The target is the chemotaxis phosphatase CheX from Sporomusaceae.

Target sequence: MFSQFFAQYILNQGLLTPTQVQEVLESRRAVQVKLGVLAINQGFLNAKQVEEIYRLQHTIDKRFGEIALDGGYLSEEQLMILLDTQENSHLKFGQTLVDKGFMTLAQLEHVLEDYKKQSNLGGQSDVSVLKERIRTQINFSPEDENVELYYDYISLFLRAMVRFLDASPLLISIAHEQDQNRWFVSQSMMGDVTLHSSFTAEDSVLLTLARSYSGEEICEMNELAFDSIGEFLNVANGLFCINLSNVGLDLDLQPQTVTKGAAFKGKSNYAVAIDTGIGRMDLIMTGA

Starting binder: MRKRLRKRVRKRFFKLFYALFLILEALADSGSEKAKRAKKKVKAAFLALRKAQKAFEEAFEEME

Modelled complex:
Amino acid sequence: MFSQFFAQYILNQGLLTPTQVQEVLESRRAVQVKLGVLAINQGFLNAKQVEEIYRLQHTIDKRFGEIALDGGYLSEEQLMILLDTQENSHLKFGQTLVDKGFMTLAQLEHVLEDYKKQSNLGGQSDVSVLKERIRTQINFSPEDENVELYYDYISLFLRAMVRFLDASPLLISIAHEQDQNRWFVSQSMMGDVTLHSSFTAEDSVLLTLARSYSGEEICEMNELAFDSIGEFLNVANGLFCINLSNVGLDLDLQPQTVTKGAAFKGKSNYAVAIDTGIGRMDLIMTGA
Amino acid sequence: MRKRLRKRVRKRFFKLFYALFLILEALADSGSEKAKRAKKKVKAAFLALRKAQKAFEEAFEEME
């Protein structure tokens, strides 16, 4: 969750390309967060101080913590706090950026400070931060009164991909036209508001998603594949209906469908491109 | 009558999926081994719940 949200924040700020962000996300093997990054995150040291300690390490055969204590950069209490600090996913992502040379420590310090300011924290603020970043990056027409609904839906869809497909999706841009020779997975939600949702991708991407969802060996676009990707959409949309019910909007799901070419057309047809890590997917949202 | 009961049971399944989703979101920030084991158990619960939902839908189809 934080790793995806932090990656989206970095992408939204234009600090890295989508390819660079995905490379770092795919390199999410257990990267050990170094004491320097932990110290910056805690506010005990700034990037300049951490780089001074690193320079001393090149000439002094001592560990980072030893140099930090000897030079008065950290107290013993502060070092113990850092050694007991539990690593989190966005700090591992940040450490990987520095290790790969995509970002300096000073840039990482700045990004971490900005991320904390905008977070202003609590678990709920992380979801709000993602929605705001989607709004900023995509900037749908403000004339459509349903735009906030679409931002909420994109946020949930991305999170459902991470949680249930073990995917690393990144929101790229508005999408304008979809290849009508592809399979579209579609479902309508109707009630207090109407939202028609569909997604489409190349067969290879859809098959990979089907395998990720089902855990079954699926090699062809057959009924098992269609059922798997359709069931994923149904689960994601069920979660979205629960979210809306919690704020007083009642929607019912219609049966999902899988068709060649788009199932829905409407004046409020909004689409976004998602990089799934294995290929592009377009998510399409249509109002009444 | 069967349609109304079937809709009610589906809504219960979605509430359970939602609870698992919230737990996975709460665990997402940690890279600890404890959190990794917990995520694995919650994902296993999700798979079991999907199987139960499919069995429920098949039972309703047999009842026509």

Every structure and every effect on binding described here is a computed prediction, not a measurement.

## Design 1: positions 14 and 46

With F14→Y in the binder's first helix and F46→H in its second, the modelled interface improves. Y14 keeps the phenylalanine's contacts with target G238, I242 and L253 and now hydrogen-bonds to N234. H46 still rests against target F164 and Y213, adding a hydrogen bond to the latter. Both rings gain a polar partner while staying packed, which may explain the gain, though their contributions cannot be separated. This design becomes the reference.

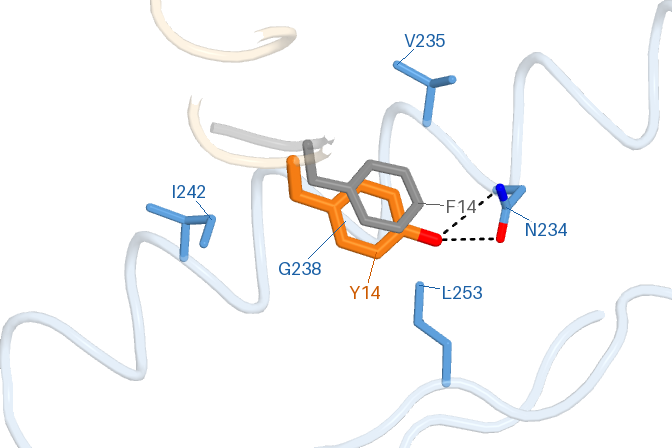
F14→Y beside target N234, G238, I242 and L253, with the old side chain gray, the new one orange and target residues blue. Throughout, dashed lines are the polar contacts of just the one model drawn; the discussion ignores those that don't recur across predictions.

## Design 2: positions 7, 10 and 18

K7→R, R10→K and Y18→L together rank far lower, and the reference stays. The binder can no longer be placed reliably. In the reference, its K7 and R10 form salt bridges with target D250 and D252, while Y18 lies against L239 and I242 and hydrogen-bonds to N243. The charges are preserved and leucine cannot make that hydrogen bond, but the cause remains open.

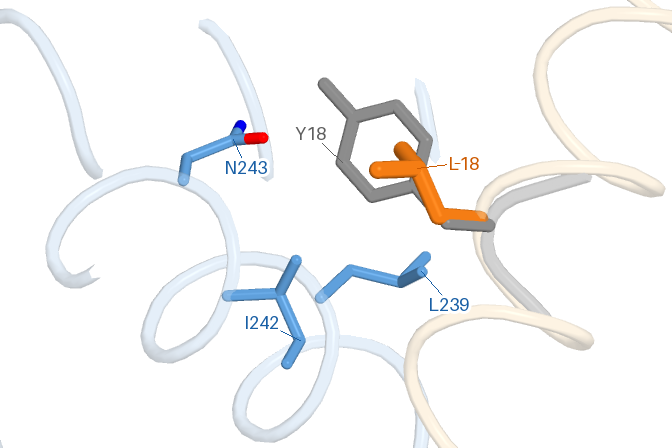
Y18→L with target L239, I242 and N243.

## Design 3: positions 11 and 59

After K11→R and A59→I, the modelled interface deteriorates sharply, so neither is kept. Binder R11 retains the lysine's hydrogen bond to target S245 but loses its packing against I242; position 59 has no steady contact either way. Elsewhere, binder F17 leaves target V235, and R50 trades Y213 for a salt bridge with E231. These shifts suggest altered seating, without clearly accounting for so large a drop.

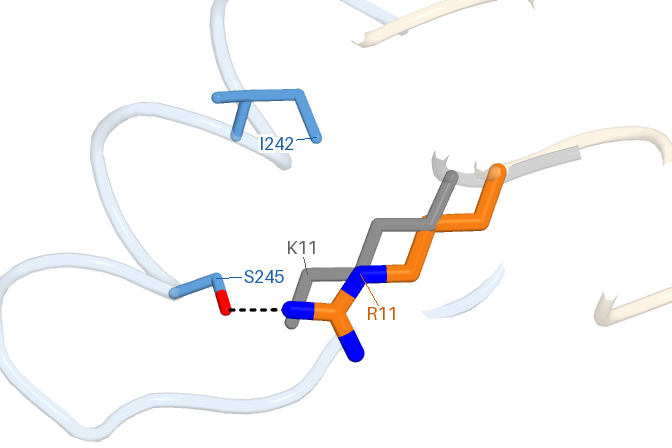
K11→R with target I242 and S245.

## Design 4: positions 17, 18 and 24

The combination F17→Y, Y18→Q and L24→F ranks far below the reference and is dropped. No dependable arrangement emerges. The original side chains cover target V235, the L239/I242 patch and R163/F164, respectively. Added polarity against hydrophobic surface, or extra bulk at 24, could be responsible.

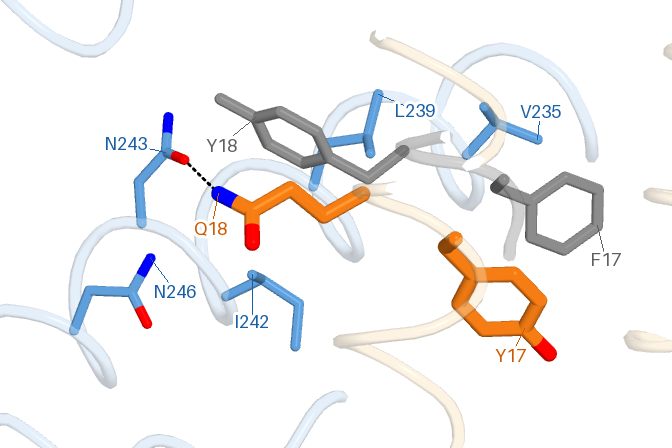
Y18→Q and F17→Y with target V235, L239, I242 and N243.

## Design 5: positions 7, 28 and 53

K7→R, A28→G and Q53→F rank higher, and all three enter the new reference. Binder residue 7 moves its salt bridge from target D250 in a loop to D252 on a strand, where the arginine also packs. G28, in the binder's loop, only grazes target R163, as alanine did, and F53 merely brushes N234. Binder R50 gains a salt bridge with target E231. Better charge pairing is a plausible reason, although no replacement is isolated and K7→R also appears in the much poorer design 2.

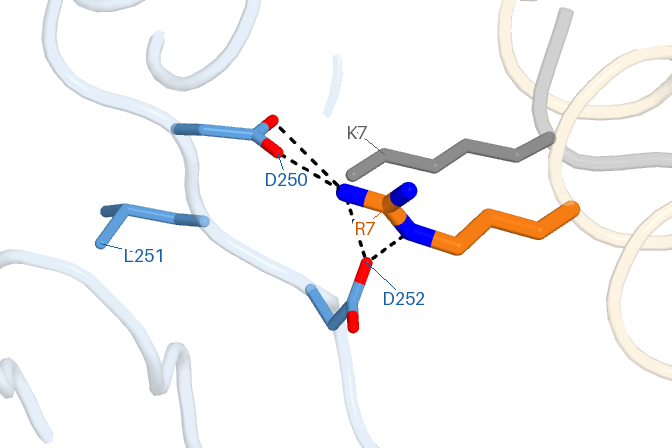
K7→R with target D250, L251 and D252.

## Design 6: positions 18 and 20

The modelled interface deteriorates with Y18→L and L20→V, leaving the reference in place. Binder L18 reaches target L239 but gives up I242 and N243, while V20 adds only a faint contact with F164. The binder's E25 salt bridge to target R163 and H46 hydrogen bond to Y213 also disappear, so the cost may be spread across the interface.

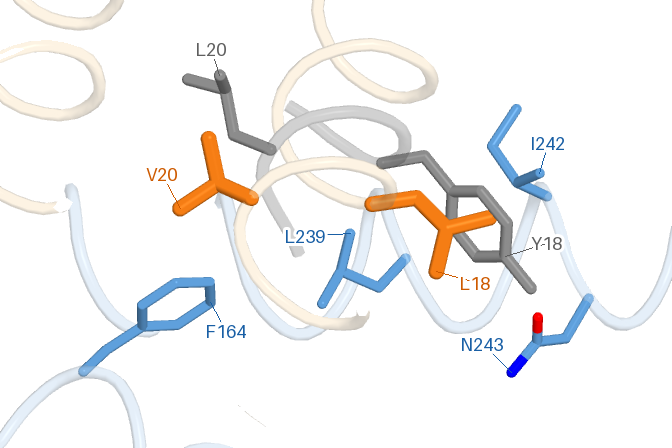
Y18→L and L20→V with target F164, L239, I242 and N243.

## Design 7: positions 11, 18 and 30

K11→R, Y18→L and S30→D leave the ranking essentially unchanged and are not carried forward. This time binder L18 touches both target L239 and I242, though the N243 bond is still absent. Where K11 had only marginal contacts, R11 leans on target I242, pairs with D250 and hydrogen-bonds to S245 and the L251 backbone. Position 30 stays peripheral, near target Q86. The arginine may offset the missing tyrosine, though it brought no such network in design 3.

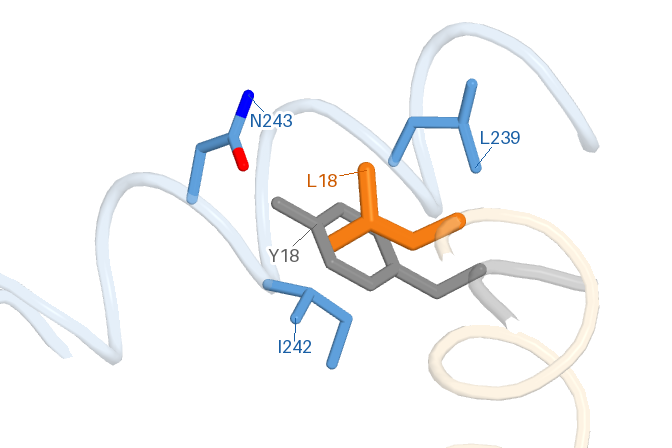
Y18→L with target L239, I242 and N243.

## Design 8: positions 21, 24 and 54

F21→I, L24→I and K54→E rank much lower and are discarded. The prediction settles on no clear complex. In the reference, binder F21 sits among target L156, R159, R163, F164 and L239, with L24 alongside. Isoleucine is shorter than phenylalanine and branches close to the backbone, so it may fill this site poorly. The replacement at 54 also puts a negative charge near target D227.

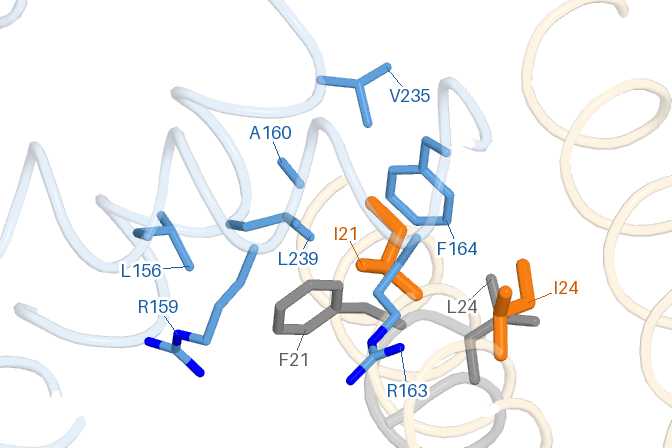
F21→I and L24→I, laid onto the reference pose, with target L156, R159, R163, F164 and L239.

## Design 9: positions 18, 25 and 33

A steep deterioration of the modelled interface follows Y18→W, E25→V and E33→Q; the reference stands. The binder's placement becomes uncertain. Valine cannot reproduce E25's salt bridges with target R159 and R163, and tryptophan may fit awkwardly between L239, I242 and N243. Binder E33 had no consistent partner to lose.

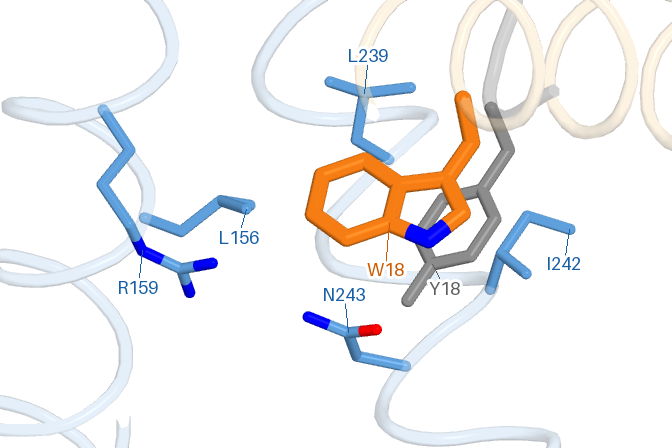
Y18→W, laid onto the reference pose, with target L239, I242 and N243.

## Design 10: positions 18 and 29

Pairing Y18→F with D29→L ranks far lower, and both are set aside. No trustworthy complex is predicted. Phenylalanine lacks the hydroxyl that bonds to target N243, yet design 7 holds level without that bond. Binder D29 only skims target M1, but leucine could disturb the loop it occupies. The contacts do not settle which matters.

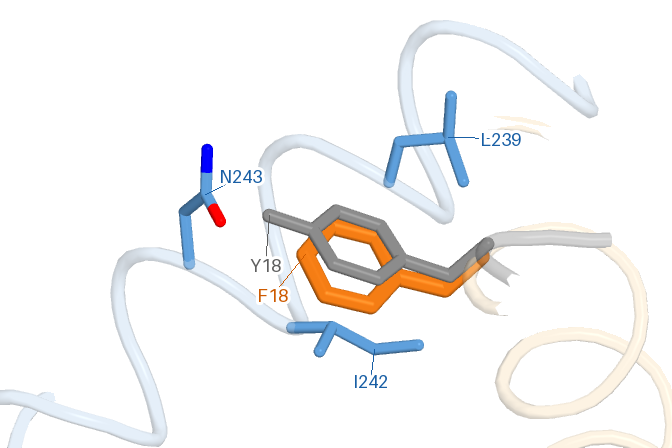
Y18→F with target L239, I242 and N243.

## Design 11: positions 24, 46 and 53

Under L24→F, H46→F and F53→I, the modelled interface deteriorates heavily, and the reference is retained. The binder has no well-defined position. F46 forfeits the hydrogen bond to target Y213, but the starting binder docks with that same residue, and F53 had little contact. L24→F, shared with design 4, may crowd target R163 and F164, though it is never tested alone.

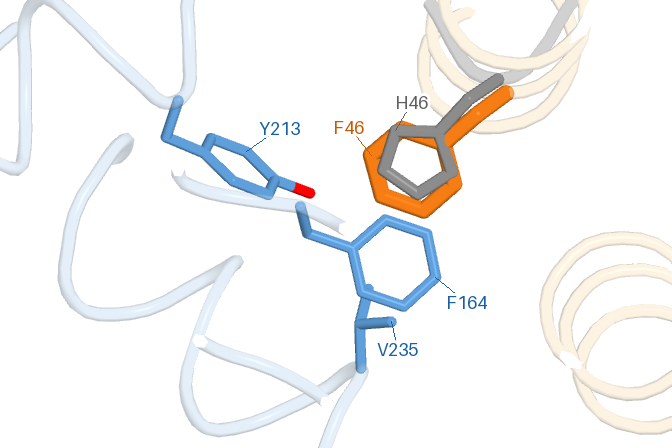
H46→F with target F164, Y213 and V235.

## Design 12: positions 14, 25 and 50

Y14→W, E25→R and R50→H fall far down the ranking and are not adopted. How this binder would sit is unresolved. R25 could repel target R159 and R163, which the glutamate attracted. Histidine at 50 is probably too short to span target Y213 and E231, and tryptophan at 14 may be too bulky over G238.

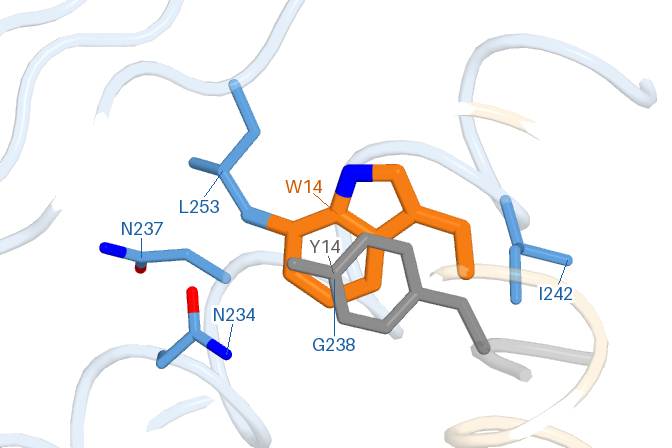
Y14→W with target N234, G238, I242 and L253.

## Design 13: positions 14, 39 and 53

With Y14→K, K39→R and F53→L, the design ranks far lower, so the reference holds. Binder K14 keeps target I242 but loses N234, G238 and L253. Positions 39 and 53 contribute little contact before or after. The binder's R7 salt bridge and H46 hydrogen bond also vanish. A flexible, charged chain probably substitutes poorly for a flat ring over the surface exposed at target G238.

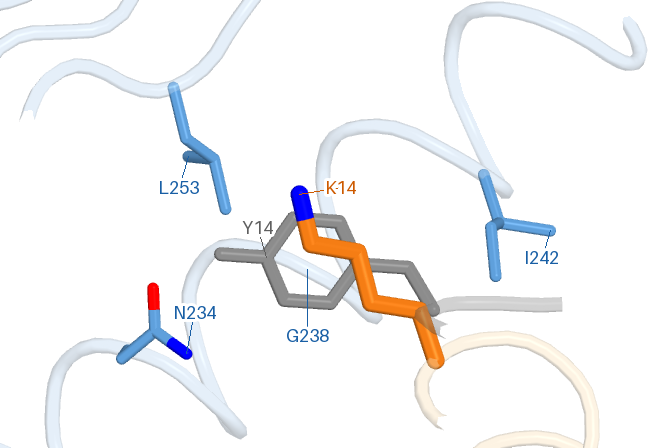
Y14→K with target N234, G238, I242 and L253.

## Design 14: positions 47, 50 and 54

L47→N, R50→M and K54→Y make the modelled interface deteriorate severely, and none is kept. The complex cannot be modelled with confidence. Methionine lacks the charged group with which binder R50 engages target E231 and the Y213 backbone. That loss is a likely contributor, since L47 and K54 had little direct contact, although asparagine could also destabilize the helix.

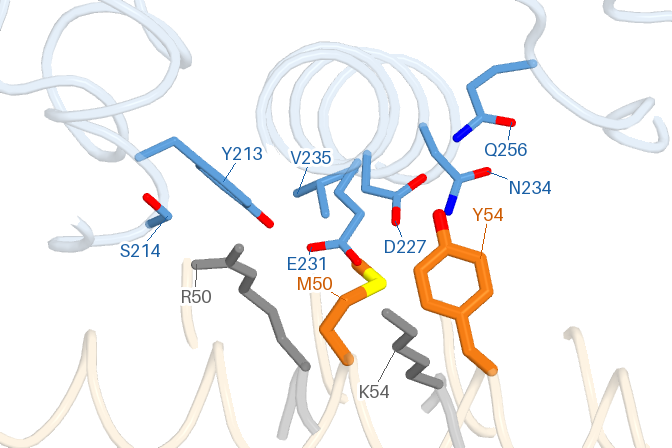
R50→M and K54→Y with target Y213, D227 and E231.

## What the predictions favor

Design 5 is the best overall, ranking far above the start with a confidently predicted interface. It carries K7→R, F14→Y, A28→G, F46→H and Q53→F.

Final binder: MRKRLRRRVRKRFYKLFYALFLILEALGDSGSEKAKRAKKKVKAAHLALRKAFKAFEEAFEEME

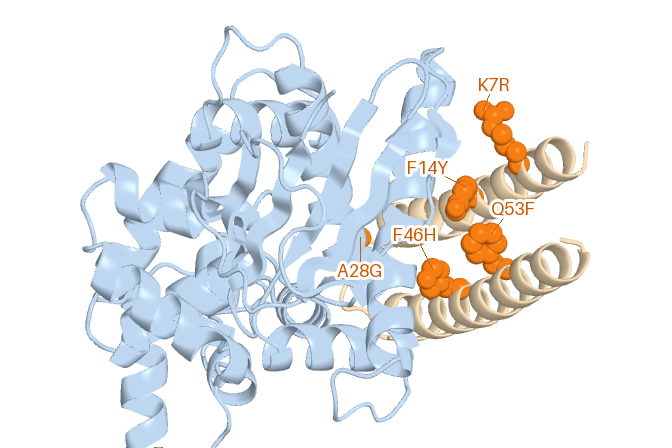
The final complex, with the target pale blue, the binder pale orange and side chains that differ from the start as orange spheres.

The predictions favor an aromatic face on the binder's first helix: Y14 over target G238 and bonded to N234, F17 against V235, Y18 across L239, I242 and N243, and F21 beside L24 at the R163/F164 site. On the second helix, they favor a ring at 46 that can hydrogen-bond to target Y213. Complementary charges surround this core, with binder R7 facing target D252, E25 facing R159 and R163, and R50 facing E231.

Designs rank lower when they carry tryptophan at 14 or 18, lysine at 14, isoleucine at 21, phenylalanine at 24, or lose the charge pairing at 25 or 50. Leucine at 18 holds level only alongside R11 and D30. Because every replacement came with others, these are patterns to avoid rather than isolated effects.